Interviewer: The target is the bacterial flagellar protein FliJ: MAGDLSVLIRLHKHELDEKQKELKELYDRMEQLEEKQQQLQEAMEREKRAVEESGDDVHFTYAGFRRKADLERAALAKDMQKLEEKIFKTRDEMLDIFGEMKRYDIAQELRLRLEADERRLAETKSLDEIALETFRRNAE

The starting minibinder is: MSLYKKEKKAFEKFFKLFNAILDAMDDLDDSGDFDEEIIKELLDAMDELFKSFNKAMKEFRKLMKKKKK

The two are predicted to dock like this:
């Protein structure tokens, strides 16, 4: 009996730790892509202002910059979409593991141990009553 | 703060609390001393953690669906 709960805890903790590491890496990667997207947007706005302030002969350079920036922005959006799908799948897998743990494994084991403790306490109380009765008889 | 950053933060908080509950259960198993009040507190803590986490994840799903629209 000792260690059965510990074995269940280790098994599910290992599964969750693996999913936590995977999910953390996915979220960290998404933060990196969001940062790149923000940096690109800021660069596009800075270049637009610089062209508006500088005059006619830089207009052609801006058009080329804008085309390359638009392509990079679309590529980032595509990568972010793929990453989001992986995050969603991993998140759902973790929720399934948590539900399994609550429903069948750890909560059930703890409830069985609580019931066993209640039986042990009732038996101890009954044995104490028998000991008191035996003592009373012997003192007579 | 992006929705993904908020969700990551929610997961980190959940794992910290969940590991604390698991550590308490492991300590209980090691001791062999099954105090009814401690067992009840651990079961209640687990129930509350799962409720709170499930609610947060449902809310994040709704917000992420809404943002795509």

All structures and binding outcomes here are computed rather than measured.

Would a variant with F14V and F50L be preferred over the starting design?

Designer: No, the start is predicted to bind better and remains the working design. Binder F14 on helix 1 and F50 on helix 2 both rest against target F98, and F50 also reaches target K102. The variant has no reliable pose. Shrinking both rings may remove too much nonpolar surface.

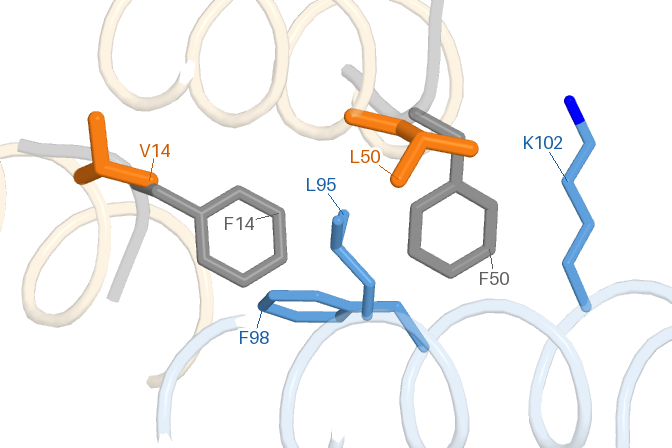
F14V and F50L near target L95, F98 and K102, with old side chains gray, new ones orange and target residues blue. Each close-up shows one of several predicted models, with close polar atoms joined by dashes; some don't hold up in repeat predictions, and the text doesn't count them.

Interviewer: Do E12M, F18I and D26E do anything to binding?

Designer: Yes, they greatly strengthen predicted binding, and this becomes the working design. Along helix 1, M12 gains a contact with target Q20, and I18 trades target L16 and M101 for F98. The longer E26 gives up a hydrogen bond to target S6 to lie against I9 and form salt bridges with R10 and K13. An acid plausibly suits that basic patch, but the whole pose shifts, so no single change can take the credit.

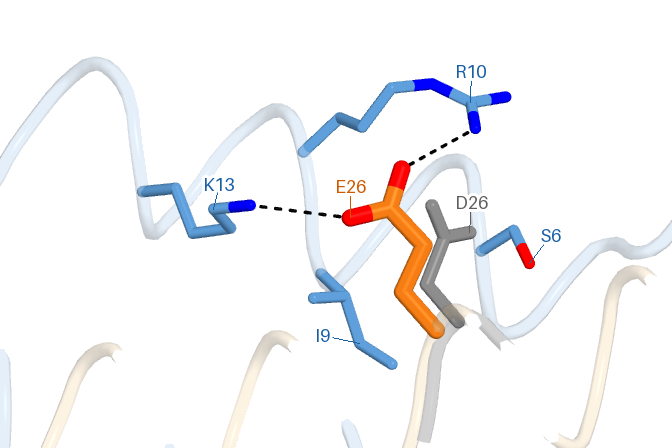
D26E with target S6, I9, R10 and K13.

Interviewer: Claim: F15I with D30L makes a better binder. Agree or disagree?

Designer: Disagree; it's predicted to be about equal, and neither is kept. The smaller I15 loses target L16 but retains Q20 and M94. Binder L30 still touches target S6, without the aspartate's hydrogen bond.

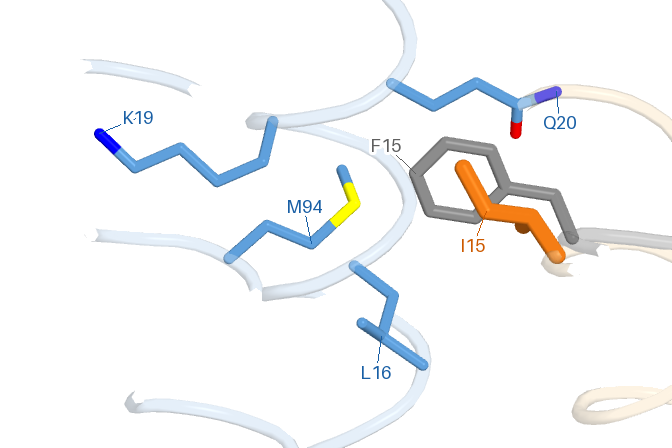
F15I with target L16, K19, Q20 and M94.

Interviewer: What happens to affinity with Y4W and N19K?

Designer: Predicted affinity rises, and both are carried forward. At the start of helix 1, W4 loses tyrosine's hydrogen bond to target E84, but its broader ring adds target Y27, I87 and F88. Binder position 19, previously just grazing the target, now forms a salt bridge with its D17. Either the wider packing or the charge pairing could explain the gain.

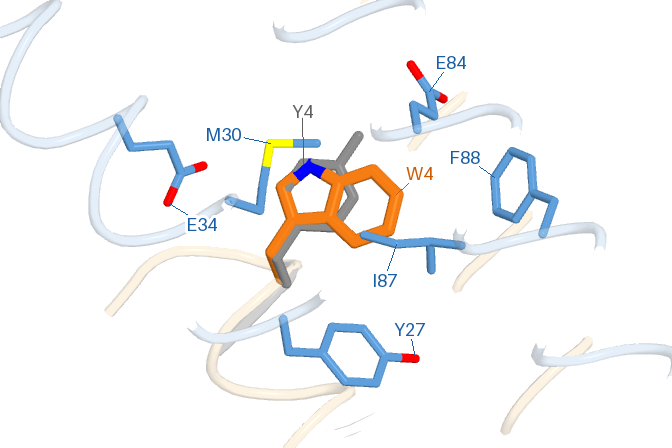
Y4W with target Y27, M30, E34, E84, I87 and F88.

Interviewer: Would K8D, E36M and D47E be preferred over the working design?

Designer: No, the working design is expected to bind better. Binder K8 pairs with target D28 and E31, whereas D8 pairs with target K24 but sits near the like-charged D28, a likely cost. On helix 2, M36 moves from target L110 and L114 to D105 and Q108, and E47 leaves target R103 for F98 and K102, so the cause may be shared.

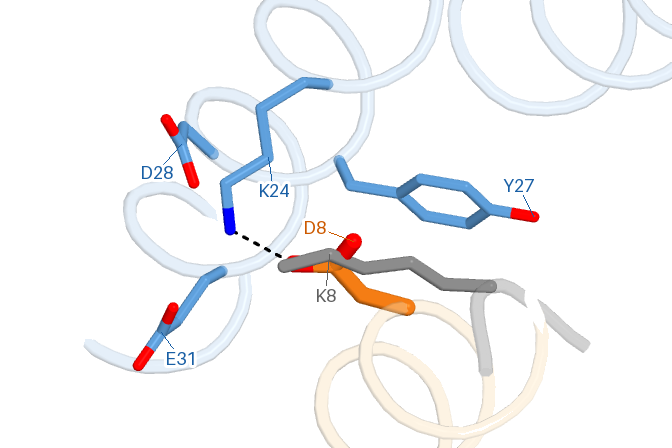
K8D with target K24, Y27, D28 and E31.

Interviewer: Do F11T, M25I, F34L and I39L affect binding at all?

Designer: Yes, they strengthen it in the prediction, and all four join the working design. Binder T11 gives up target L23, R91 and M94 but hydrogen-bonds to Y27, as binder E7 stops doing so. I25 stays on target I9. In the loop, L34 keeps target L110 and loses R113, while L39 on helix 2 switches from target L5 to L110. The helices may settle better with less bulk, though the contacts alone don't establish that.

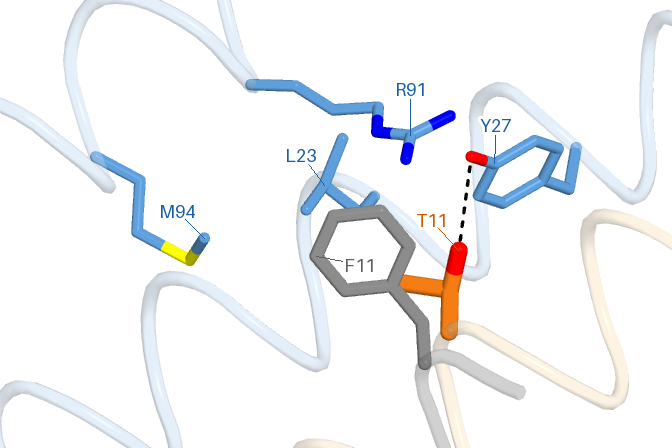
F11T with target L23, Y27, R91 and M94.

Interviewer: Suppose I claim that E36N, L43M and D47E improve the binder.

Designer: I disagree; predicted binding is about equal, so the working design stands. N36 lets go of target L114, M43 lets go of target R103 and A107, and E47 moves its salt bridge from target R103 to K102. This stretch of helix 2 seems forgiving.

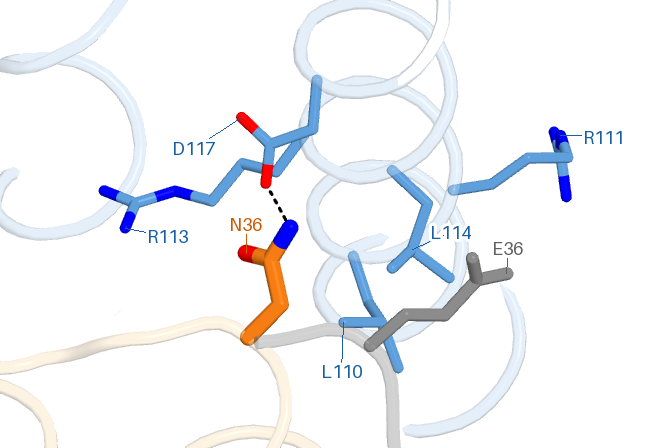
E36N with target L110, R111, R113, L114 and D117.

Interviewer: How does affinity respond to F15I and E48K?

Designer: It holds steady in the model, and neither is adopted. I15 keeps target Q20 and M94 but loses L16, K19 and L23. Binder M12 picks up target L23 and Y27, perhaps compensating. Binder position 48 makes no lasting contact with either charge.

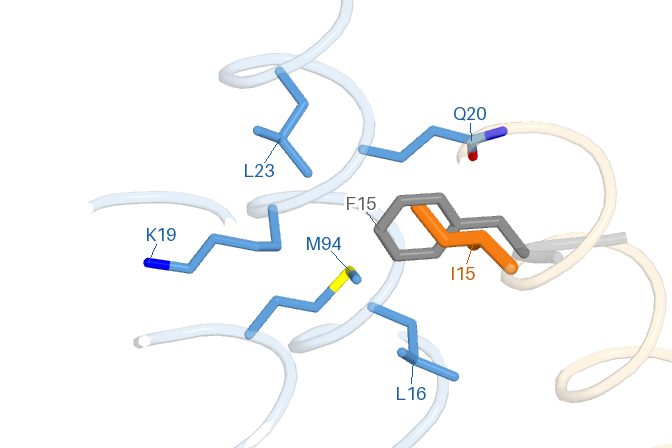
F15I with target L16, K19, Q20, L23 and M94.

Interviewer: Would E26Q with R61W be preferred for engaging the target?

Designer: No; neither it nor the working design is predicted to bind better, so nothing changes. Q26 exchanges salt bridges with target R10 and K13 for a hydrogen bond to S6. Late in helix 2, W61 keeps target F88 but loses the bridge to D92. Those charge pairs appear replaceable here.

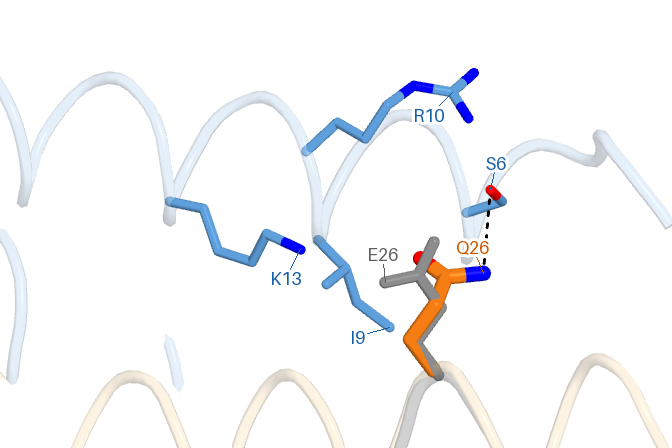
E26Q with target S6, I9, R10 and K13.

Interviewer: Do K6A, T11Q and K19Y make any difference?

Designer: Yes, they weaken predicted binding and are dropped. Binder position 6 has no stable contact either way. Q11 touches target L23 and Y27 but lacks threonine's hydrogen bond. Y19 hydrogen-bonds to target D17 without lysine's charge, and binder M12 loses target Q20 and K24. Several small losses may add up.

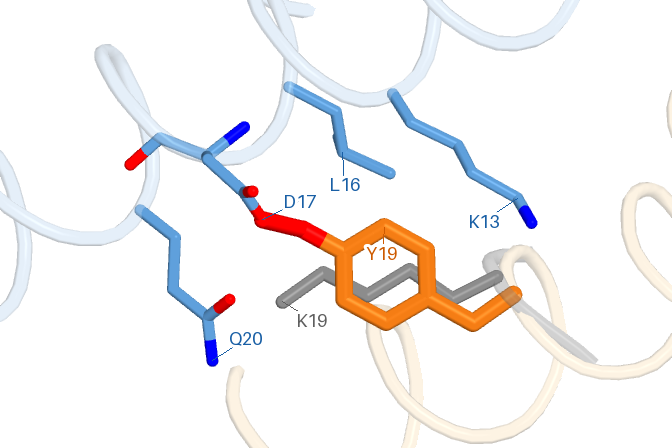
Binder K19Y with target K13, L16, D17 and Q20.

Interviewer: Claim: F15W, F50Y, N54Y and R61H give a better binder. Do you agree?

Designer: No, it's computed to be about equal and isn't kept. W15 leans toward target L95 and F98, which binder Y50 still covers. Y54 loses target L95, and H61 replaces the salt bridge to target D92 with a hydrogen bond to R91. The added aromatic bulk seems only to redistribute contacts.

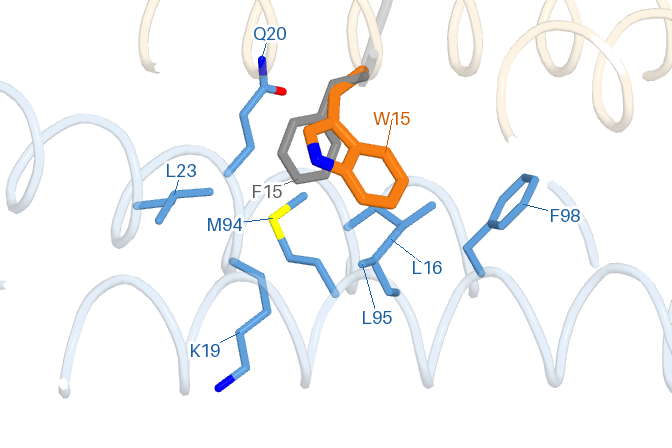
F15W with target L16, K19, Q20, L23, M94, L95 and F98.

Interviewer: What happens to affinity when F15L and K19Q are introduced?

Designer: Predicted affinity holds steady, as does the working design. L15 retains just target Q20 and M94. Q19 loses the salt bridge to target D17 and hydrogen-bonds to the backbone of target K13, suggesting that the bridge is dispensable.

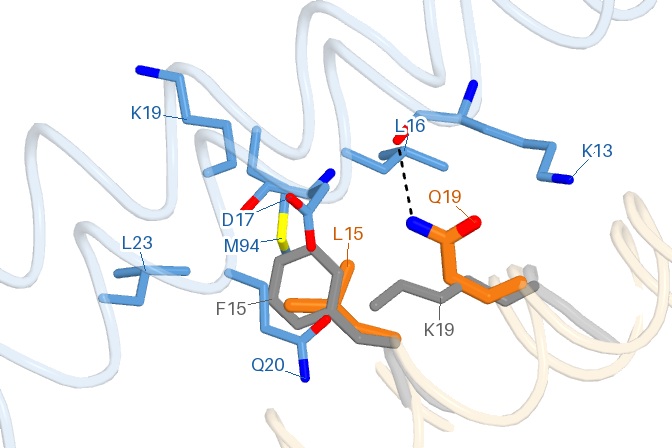
Binder F15L and K19Q with target K13, L16, D17, Q20 and M94.

Interviewer: Would a variant with F14L, L22M, L43I and F53V be preferred?

Designer: No, the prediction favors the working design. M22 spreads from target K13 onto I9, H12, L16 and M101, and I43 shifts to target K102 and I106. But L14 loses target M94, and V53 loses target R91 and M94. As with the earlier change at binder position 14, removing two central rings may cost more than new contacts can repay.

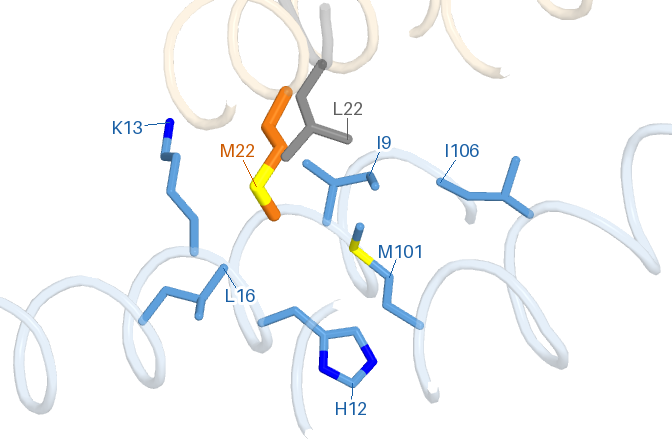
L22M with target I9, H12, K13, L16, M101 and I106.

Interviewer: Do F15I, D29Y and L42H do anything to binding?

Designer: Not really; they're predicted to be neutral and are left out. I15 again covers less of the target. Y29 swaps a salt bridge with target R113 for packing against S6 and L110, possibly an even trade. Binder position 42 has no consistent contact before or after.

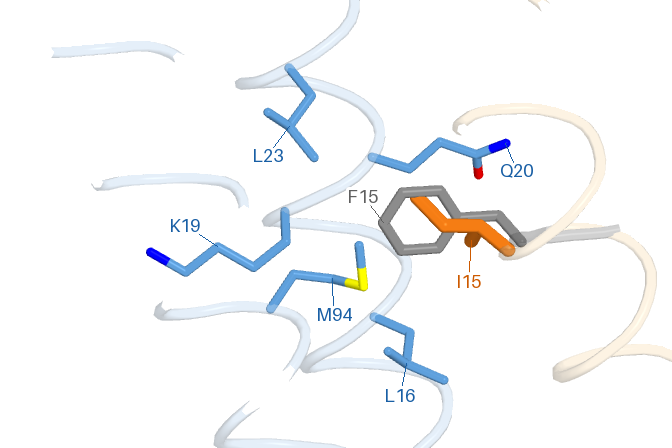
F15I with target L16, K19, Q20, L23 and M94.

Interviewer: Agree or disagree: E7M, T11V, M57I and R61N improve binding?

Designer: Disagree; modelled binding is about equal, and none is retained. M7 and V11 stay against target Y27, losing respectively a salt bridge to R91 and the hydrogen bond to Y27. I57 preserves contact with target R91 and L95, while N61 only brushes the surface. Valine resembles threonine in shape, so size may matter more than the hydroxyl at binder position 11.

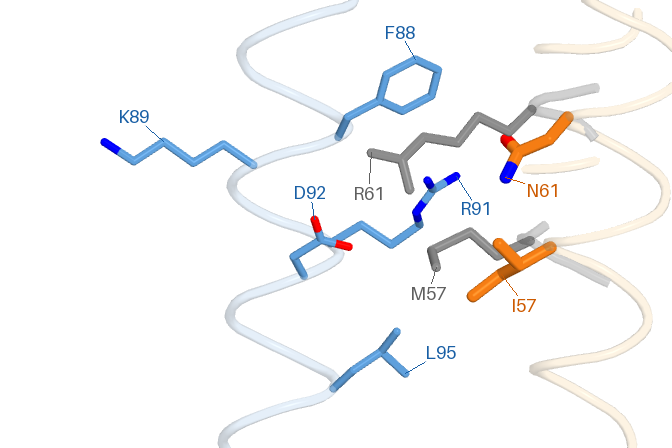
M57I and R61N with target F88, K89, R91, D92 and L95.

Interviewer: Where does affinity go with F15Y and D29Y?

Designer: It's expected to stay level, so the working design remains. Y15 hydrogen-bonds to target D17 while binder K19 loses its bridge there. Y29 hydrogen-bonds to target D4 and R113 in place of a salt bridge. The polar gains and losses may cancel.

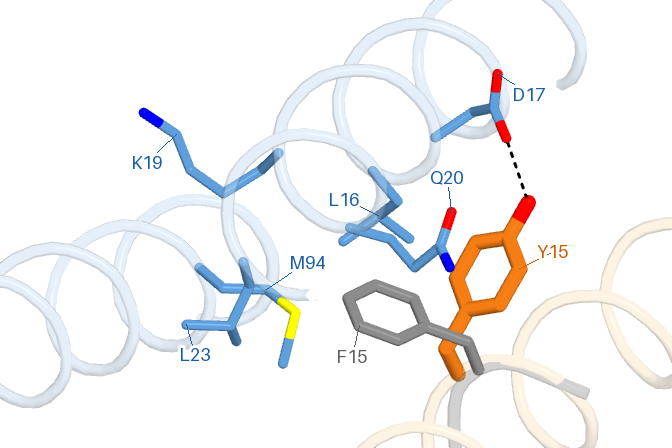
F15Y with target L16, D17, K19, Q20, L23 and M94.

Interviewer: Would K19E with E36Y be preferred over the working design?

Designer: No, neither has a predicted edge, and the variant is set aside. E19 keeps target L16 but loses D17 and Q20, while Y36 adds target L110 alongside L114. Even a charge reversal at binder position 19 is tolerated, though the added packing could mask a cost.

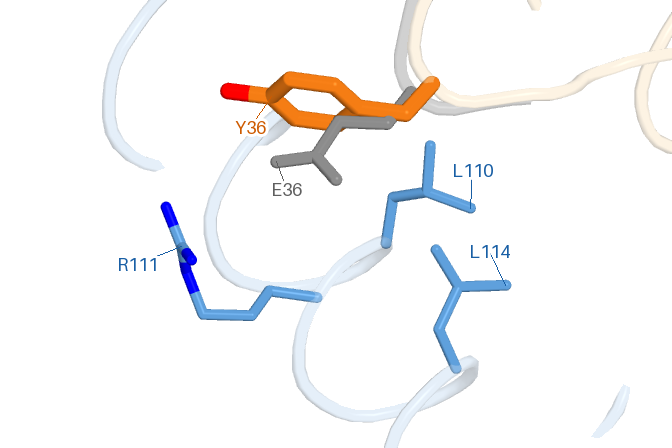
E36Y with target L110, R111 and L114.

Interviewer: Do F15I, F50L and K68R alter binding?

Designer: Not really; the computed effect is neutral, and they aren't carried forward. I15 holds target L16, Q20 and M94, L50 keeps only target F98, and R68 preserves the salt bridge to target E84. Since F50L is tolerated here, its earlier setback may reflect the pairing with F14V or the different background.

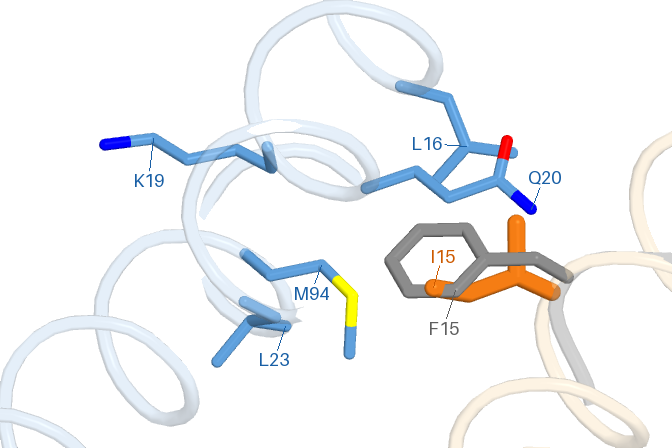
F15I with target L16, K19, Q20, L23 and M94.

Interviewer: Claim: W4H, T11F, F15Q and N54W make a better binder. Agree or disagree?

Designer: Disagree; it's predicted to bind far worse. H4 hydrogen-bonds to target E34 but loses Y27, E84, I87 and F88. F11 brings back bulk beside target Y27, polar Q15 loses target L23 and M94, and W54 stays on target L95. Lost nonpolar packing at two places on helix 1 is a plausible cause, though no change is isolated.

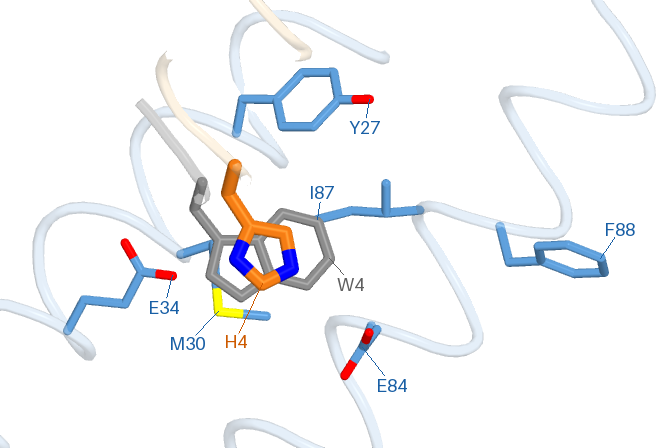
W4H with target Y27, M30, E34, E84, I87 and F88.

Interviewer: Which design is best overall?

Designer: The working design, carrying Y4W, F11T, E12M, F18I, N19K, M25I, D26E, F34L and I39L. It is predicted to bind far better than the start, with a confidently modelled interface: MSLWKKEKKATMKFFKLIKAILDAIEDLDDSGDLDEEILKELLDAMDELFKSFNKAMKEFRKLMKKKKK

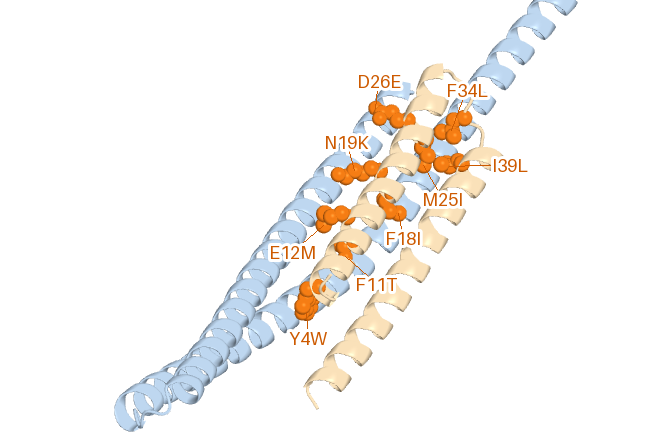
The final complex, with the target pale blue, the binder pale orange and side chains that differ from the start as orange spheres.

Interviewer: What does this target want from a binder?

Designer: The changes come in groups, so individual preferences are inferences. On helix 1, the predictions favor a broad aromatic at position 4 against target Y27, I87 and F88, a positive charge at 8 beside target D28 and E31, and a small branched residue at 11. They also favor M12, I18 and E26 as a set, although glutamine can serve at 26. Position 15 accepts various hydrophobic or aromatic side chains.

In the middle of the interface, they favor keeping binder rings 14 and 53 on target M94, with a hydrophobic residue at 50 against target F98. Around the loop, leucines at 34 and 39 suit target L110. Salt bridges from binder positions 19, 29 and 61 look negotiable.

The predictions argue against an acid at binder position 8, shrinking F14 together with F50 or F53, and combining a small ring at 4 with bulk at 11 and glutamine at 15.